User: The target is a PH domain-containing protein from Halobacteria.

Target sequence: MVVDTGEEQKRTLVYREIIDRFWILWLMIEVRHDSVAVRLSPFQRSFRQISFREIDDIRITTYSSTTYDGWHWGLRRSSGGDTVYRLRGSRGVELVLTTGTRIFIGTQQPADLKAAITRAMESERAVE

Starting antibody Fv, numbered sequentially along each chain: VH: QVQLQQSRAELARPGASVKMSCKASGYTSTDDLAQWVKQRPGQALEWIGYIDLEEDEIKNNQKFKDKATLTADKSSSTAYMQLSSLTSDDSAVYYCARRMKRPQYWGQGTTLTVSS VL: DIVLTQSPAILSVTPGDSVSLSCRASQSVDYYFHWYQQRSHESPRLLITYTYVRQSGIPSRFSGNGSGTDFTLNINSVETEDFGMYFCQQSDSTPWTFGGGTKLEIK

In silico complex, binder last:
Amino acid sequence: MVVDTGEEQKRTLVYREIIDRFWILWLMIEVRHDSVAVRLSPFQRSFRQISFREIDDIRITTYSSTTYDGWHWGLRRSSGGDTVYRLRGSRGVELVLTTGTRIFIGTQQPADLKAAITRAMESERAVE
Amino acid sequence: QVQLQQSRAELARPGASVKMSCKASGYTSTDDLAQWVKQRPGQALEWIGYIDLEEDEIKNNQKFKDKATLTADKSSSTAYMQLSSLTSDDSAVYYCARRMKRPQYWGQGTTLTVSS
Amino acid sequence: DIVLTQSPAILSVTPGDSVSLSCRASQSVDYYFHWYQQRSHESPRLLITYTYVRQSGIPSRFSGNGSGTDFTLNINSVETEDFGMYFCQQSDSTPWTFGGGTKLEIK
Repeated sequence: MVVDTGEEQKRTLVYREIIDRFWILWLMIEVRHDSVAVRLSPFQRSFRQISFREIDDIRITTYSSTTYDGWHWGLRRSSGGDTVYRLRGSRGVELVLTTGTRIFIGTQQPADLKAAITRAMESERAVE
Repeated sequence: QVQLQQSRAELARPGASVKMSCKASGYTSTDDLAQWVKQRPGQALEWIGYIDLEEDEIKNNQKFKDKATLTADKSSSTAYMQLSSLTSDDSAVYYCARRMKRPQYWGQGTTLTVSS
Repeated sequence: DIVLTQSPAILSVTPGDSVSLSCRASQSVDYYFHWYQQRSHESPRLLITYTYVRQSGIPSRFSGNGSGTDFTLNINSVETEDFGMYFCQQSDSTPWTFGGGTKLEIK
């Protein structure tokens, strides 16, 4: 078994949130020193990392079925690459990527998540 | 232990309405989604819709939009389905299933017979 | 609506046999796919949810696999209590839909 190299990145976490629904579905959200990482168990074995360099905009918004190709719990990916990670409620943080692709991350703490991403991005730029 | 109790069998005339219930007991959860399913004898299951008690959202199969109305009473943990304008095609067993914590629970079914 | 086509319609087996039940979706449903058992005169019972996840209390002889459009329920060493109807269901898109069923019967 390959050891998860994310062990060191977890030591530098700025923010972590775990949302579960129906006890089978887990959405884990991490803000790391250089990225936002999301994983939806059991469908993903590893985190998807979204580098801060890929992010153009961060918005607090409400999930809508007309925006993200229908109503869905869990992970939904559109043909254009837009992605929804959602288990509870309709509020979340939308990441607009440099490609124009949007990633919606459902969270119980949208203001805290956005603030954590913003602070981590500022800190990354300062070190560079 | 979670128990789902559906309302008793119904005999109705064409054109009438009936309201069925599905009560959960022995459990409280923030994850409570009640779905309703129709099964005619010897046939497959047909999805009518769900009501998400946590999110206060209803989704209906369009086929049943004017036939079935889903409601719930959170304080008694009871989901309801009203069938209107009954015809003989509505004669079936109607199940409710509640996805809460573990496991998914099904009621015993409510048999509806519509006859003139 | 997403159509689920189950095959075969009937499987006749002897206890101890291993079997696979197939369900094909008319379009991709990712992994939002579920298997149910319905014994004679009983309510349906969830066996497998999200393609692979066995419900609490379901014996390990039941397993699921597949993705997208093609899904399989495996039963290793069929036991006498396993005879009955098996239905697949998708929950990727509303309306949620069920397959027509496979009857597992004793040979």

Advisor: All structures and outcomes here come from prediction, with no measured affinities behind them.

User: Light Tyr31 in CDR-L1 rests against target Phe43. Is Y31V predicted to weaken binding?

Advisor: No, it looks equally effective, so the parent sequence stays. Valine still meets Phe43, suggesting a smaller hydrophobic group suffices.

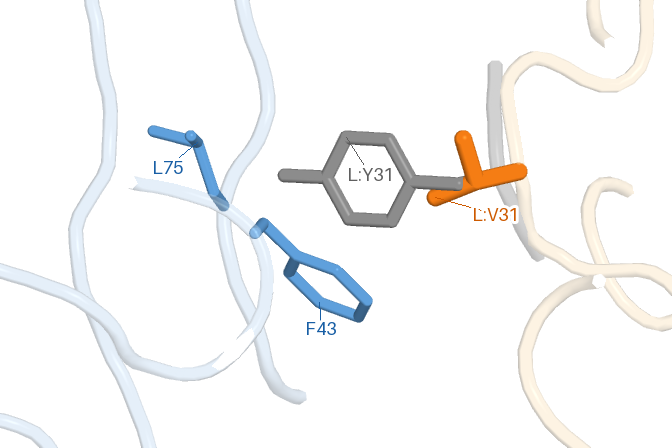
Light Y31V near target Phe43 and Leu75, with the old side chain gray, the new one orange and the target blue. Each close-up shows one of several predicted models, with close polar atoms joined by dashes; the text goes by what most predictions agree on, which may be fewer bonds.

User: Heavy Leu33 in CDR-H1 lies against target Trp73. Does L33K leave predicted binding better or worse?

Advisor: Far worse, and it is dropped. The mutant has no reliable docking arrangement, plausibly because a charged amine is hard to bury in this hydrophobic spot.

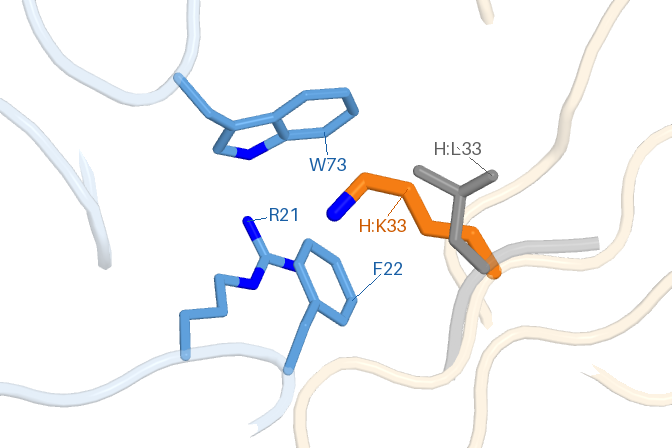
Heavy L33K overlaid on the parent pose, near target Arg21, Phe22 and Trp73.

User: Heavy Gln104 in CDR-H3 has no consistent target contact. After Q104E, how well should the antibody bind?

Advisor: Probably better, and this becomes the parent sequence. Glutamate makes no consistent contact either, and heavy Asp31 loses its hold on target Phe22, so the contacts don't explain the gain.

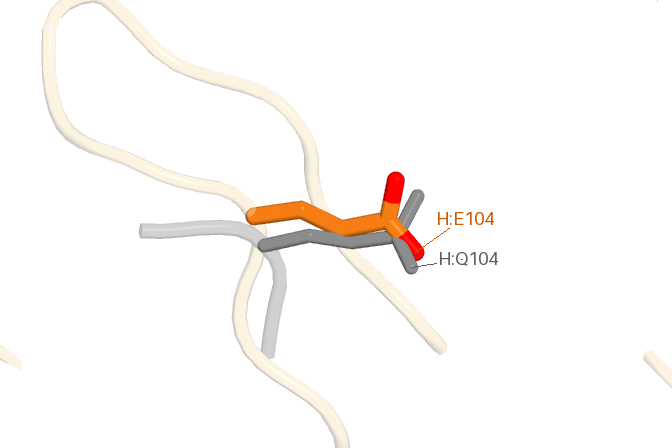
Heavy Q104E, with no target residue close enough to draw.

User: Light Tyr32 hydrogen-bonds to target Leu75's backbone, and light Tyr52 grazes target Pro42 and Phe43. Are Y32V and Y52L together expected to weaken binding?

Advisor: Yes, and both are dropped. The complex cannot be modelled with confidence. Valine cannot supply that side-chain hydrogen bond, though either change could be responsible.

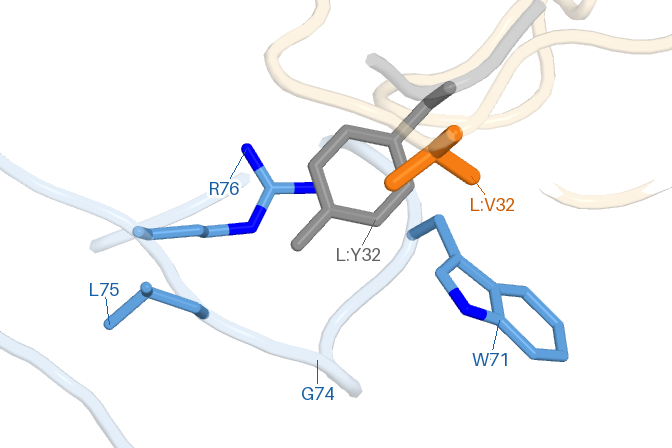
Light Y32V near target Trp71, Gly74, Leu75 and Arg76.

User: Light Ser91 in CDR-L3 makes no lasting target contact. Tell me whether S91Y helps or hurts predicted binding.

Advisor: It hurts greatly, so serine stays. No dependable binding mode emerges; perhaps the long, rigid ring crowds its neighbors.

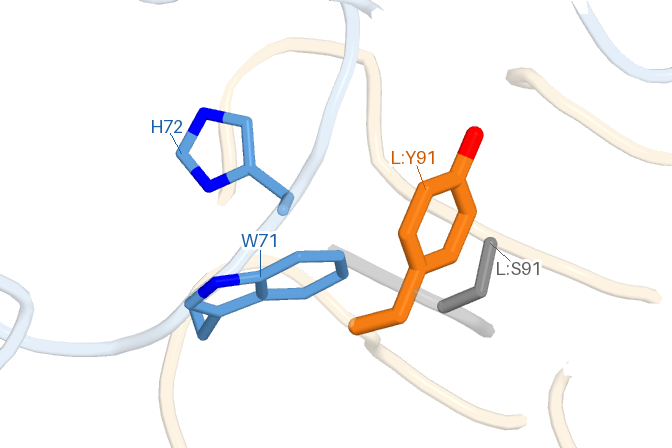
Light S91Y near target Trp71 and His72.

User: Heavy Lys101 in CDR-H3 brushes target Trp23 and Arg88. How should binding fare after K101L?

Advisor: Probably less well, so lysine remains. The mutant's placement is uncertain. Such faint contacts explain little, although losing the positive charge may matter.

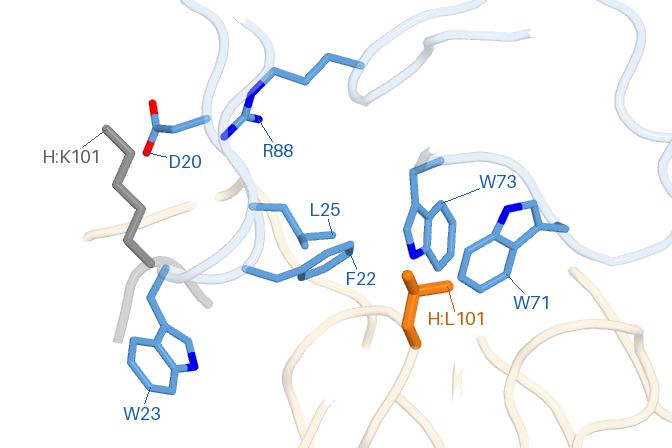
Heavy K101L overlaid on the parent pose, near target Asp20, Phe22, Trp23 and Arg88.

User: Heavy Glu57 in CDR-H2 just reaches target Ser65, and light Arg54 in CDR-L2 skims target Trp23. Do E57I and R54D lower predicted binding?

Advisor: No, they raise it, and both enter the parent sequence. Ile57 settles against target Trp71, Asp54 still skims Trp23, and heavy Asp31 regains target Phe22. A hydrophobic side chain plausibly suits the tryptophan ring, but the two changes cannot be credited separately.

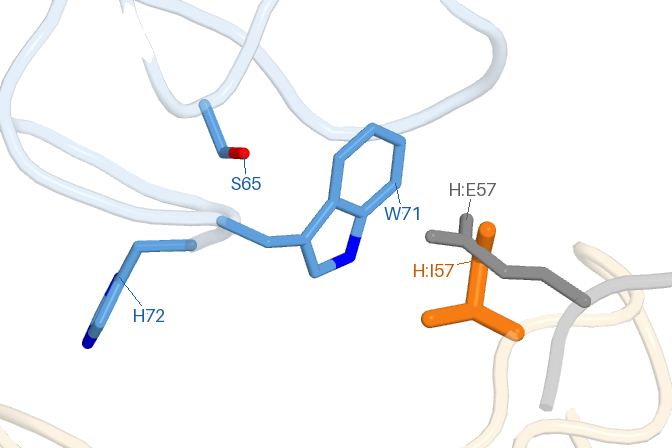
Heavy E57I near target Ser65, Trp71 and His72.

User: Heavy Pro103 in CDR-H3 presses against target Trp23. Is P103G modelled as binding better or worse?

Advisor: Better, and it is carried forward. Glycine hardly meets Trp23, but heavy Arg99 and light Leu46 now do, and heavy Lys101 forms a backbone-to-backbone hydrogen bond with it. Removing proline's ring likely gives the loop room and flexibility to fit around the tryptophan.

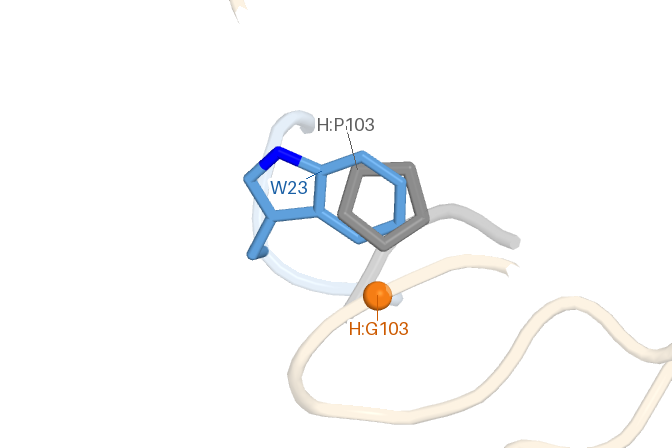
Heavy P103G near target Trp23, with the old binder overlaid on the new pose.

User: Light Ser91 now grazes target Arg76. What binding is expected after S91I?

Advisor: Probably about the same, so it is not kept. Isoleucine only brushes target Gly70 and Arg76. The position seems to accommodate moderate bulk, though not tyrosine's ring.

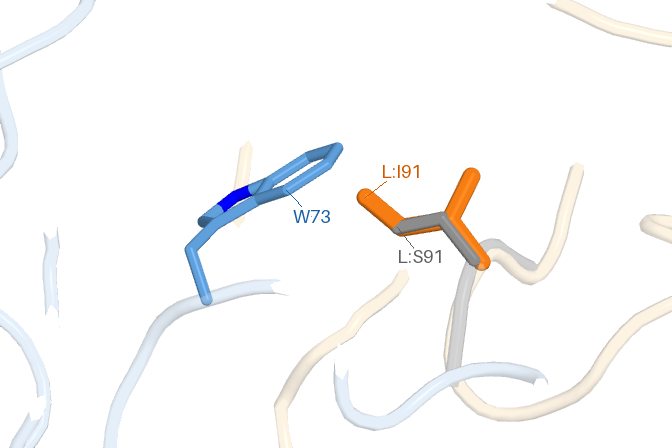
Light S91I near target Trp73.

User: Heavy Met100 in CDR-H3 lightly contacts target Phe22 and Trp23, and light framework Thr49 sits against target Ile24. Are M100K and T49L predicted to weaken binding?

Advisor: Yes, and neither is kept. Leu49 still meets Ile24 and Lys100 grazes only Phe22. Heavy Lys101 loses its salt bridge to target Asp20 and its backbone bond to Trp23, while heavy Asp31 ends up near the like-charged Asp20. Either added charge or added bulk may disturb the loop's fit.

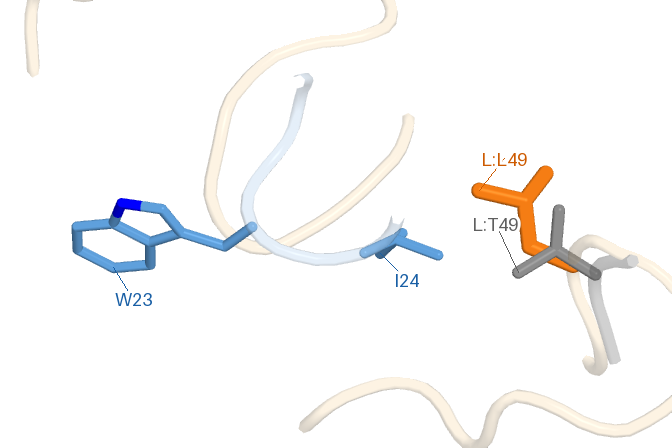
Light T49L near target Trp23 and Ile24.

User: Light Val53 in CDR-L2 nestles against target Ile24 and Pro42. Does V53T make predicted binding better or worse?

Advisor: Neither, and valine stays. Threonine keeps Ile24 but loses Pro42; its similar branched shape probably preserves enough of the fit.

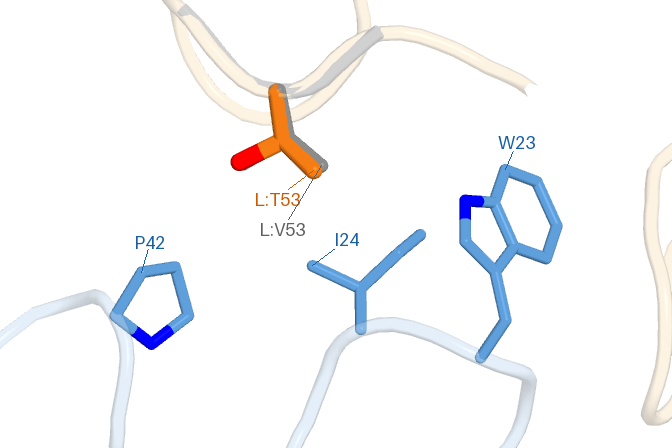
Light V53T near target Trp23, Ile24 and Pro42.

User: Heavy Leu33 contacts target Phe22 and Trp73, while light Asp92 in CDR-L3 has a salt bridge and a backbone hydrogen bond to target Arg76. How well should the mutant with L33V and D92E bind?

Advisor: Probably about as well, leaving the parent sequence unchanged. Val33 keeps Phe22 and trades Trp73 for target Trp71, and Glu92 retains both links. Unlike the earlier lysine, these changes preserve each site's chemistry, which may explain the tolerance.

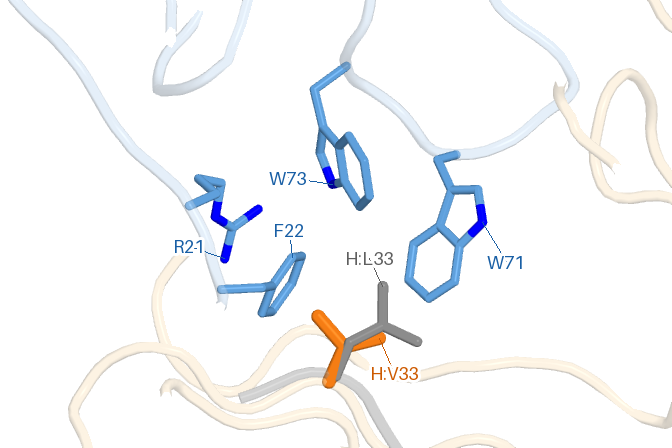
Heavy L33V near target Arg21, Phe22, Trp71 and Trp73.

User: Light Thr49 sits against target Ile24. Is T49A expected to reduce binding?

Advisor: No, it looks equally effective and is not adopted. Alanine scarcely reaches Ile24, so that contact seems dispensable.

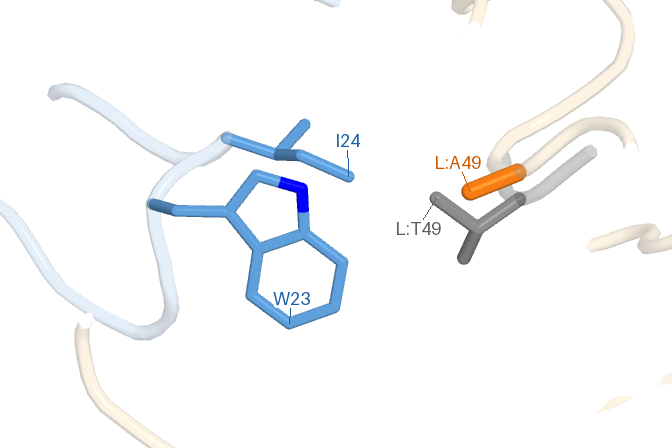
Light T49A near target Trp23 and Ile24.

User: Light Tyr32 lies against target Phe43 and Arg76 and hydrogen-bonds to target Leu75's backbone. Tell me whether Y32R improves or worsens predicted binding.

Advisor: It worsens it, so tyrosine stays. Arginine keeps the hydrogen bond but leaves Phe43 and Arg76 for target Trp71, and light Asp30 loses its salt bridge to target Arg77. The hydrogen bond alone appears insufficient.

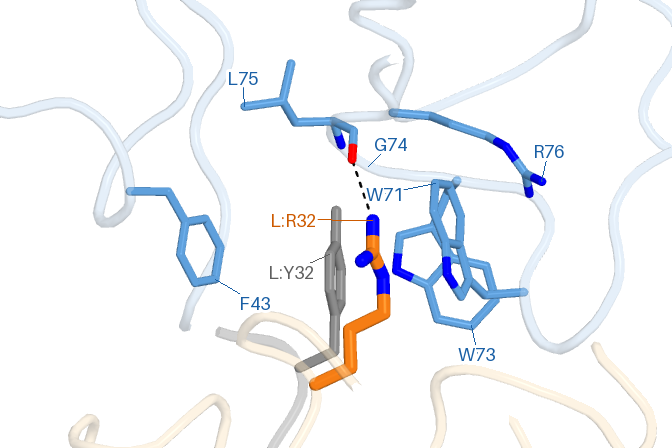
Light Y32R near target Phe43, Trp71, Leu75 and Arg76.

User: Heavy Arg102 in CDR-H3 brushes target Trp23. What is the binding prediction after R102K?

Advisor: Probably about as before, so arginine remains. Lysine keeps the charge and the same faint contact, giving the target little to distinguish.

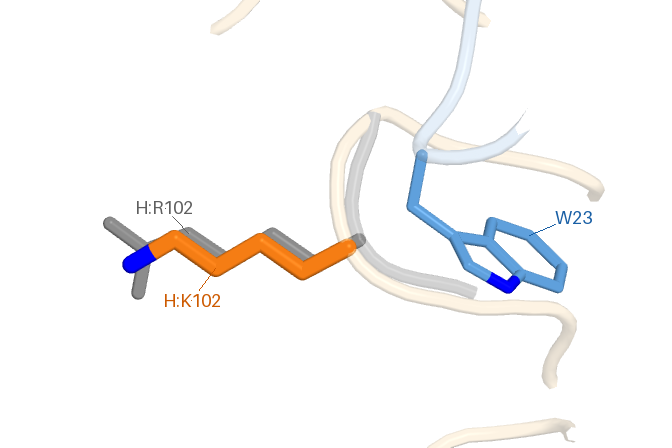
Heavy R102K near target Trp23.

User: Heavy Met100 grazes target Phe22 and Trp23, and light Thr51 in CDR-L2 has no stable target contact. Do M100L and T51I weaken modelled binding?

Advisor: No, they strengthen it, and both join the parent sequence. Neither gains a contact, but heavy Glu104 now meets Trp23 and light Tyr32 meets target His72, while light Asp54 and Gln55 release Trp23. The benefit may be indirect, through loop shape, and cannot be assigned to either change.

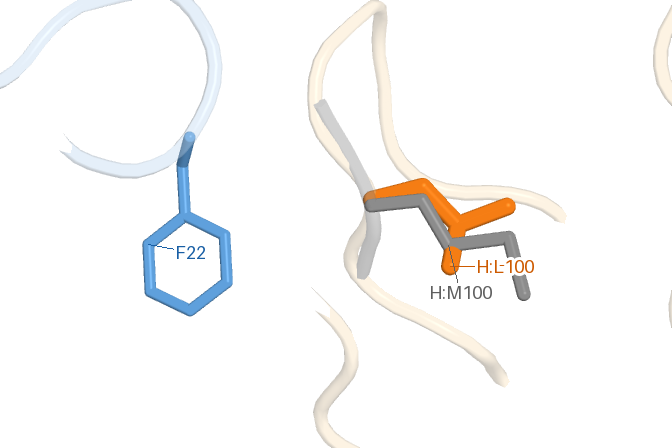
Heavy M100L near target Phe22.

User: Light Tyr32 now contacts target Phe43 and His72, still bonding to target Leu75's backbone. Is Y32F predicted to bind better or worse?

Advisor: Worse, and it is dropped. Phenylalanine keeps Phe43 and swaps His72 for target Arg76, but has no hydroxyl for Leu75. Heavy Ile57 also loses target Trp71, and light Trp96 loses target Trp73. Alongside the valine and arginine mutants, this suggests both ring and hydroxyl matter.

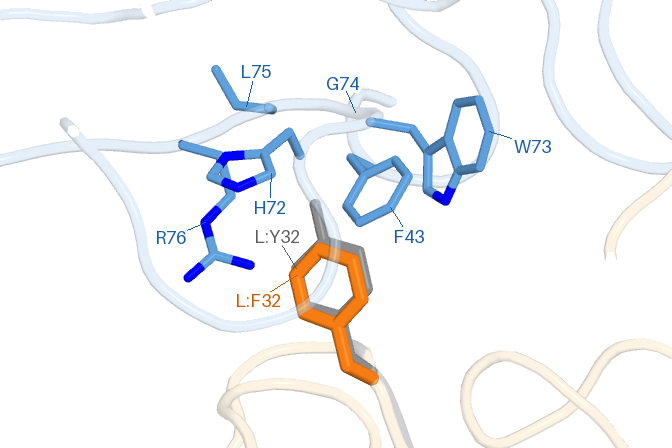
Light Y32F near target Phe43, His72, Leu75 and Arg76.

User: Which design is best overall, and what does this target want?

Advisor: The best combines heavy E57I, M100L, P103G and Q104E with light R54D and T51I. It is predicted to bind far better than the start, with a confidently modelled interface.

Final sequence: VH: QVQLQQSRAELARPGASVKMSCKASGYTSTDDLAQWVKQRPGQALEWIGYIDLEEDIIKNNQKFKDKATLTADKSSSTAYMQLSSLTSDDSAVYYCARRLKRGEYWGQGTTLTVSS VL: DIVLTQSPAILSVTPGDSVSLSCRASQSVDYYFHWYQQRSHESPRLLITYIYVDQSGIPSRFSGNGSGTDFTLNINSVETEDFGMYFCQQSDSTPWTFGGGTKLEIK

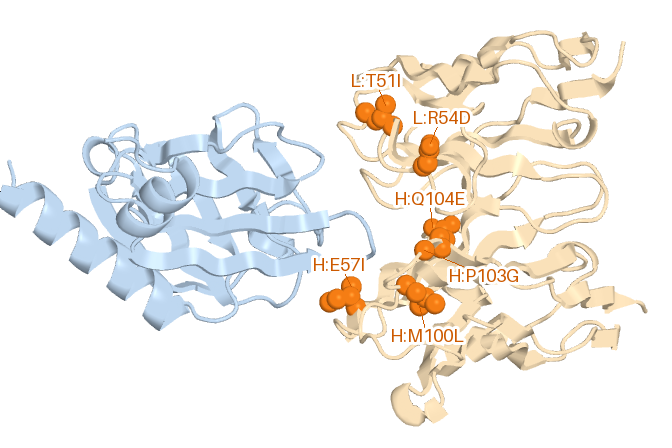
The whole final complex, with the target pale blue, the binder pale orange and the changed side chains as orange spheres.

The predictions favor hydrophobic cover for the target's aromatic loops: leucine or valine at heavy 33, with heavy Ile57 against target Trp71, light Trp96 against target Trp73, and light Tyr31 and Tyr50 against target Phe43. Light 32 does best as tyrosine, offering Phe43 a ring and target Leu75 a hydrogen bond. Around target Trp23, they favor a flexible glycine at heavy 103 and lysine at heavy 101, which also pairs with target Asp20. Acidic heavy Asp31, Asp52, Glu54 and Glu55 complement the basic patch of target Arg21, Arg86 and Arg88. Glutamate at heavy 104 is favored too, for unclear reasons.

Light 31, 49 and 53 and heavy 102 tolerate modest changes. The predictions argue against lysine at heavy 33, tyrosine at light 91, leucine at heavy 101, replacing light Tyr32, and combining heavy M100K with light T49L.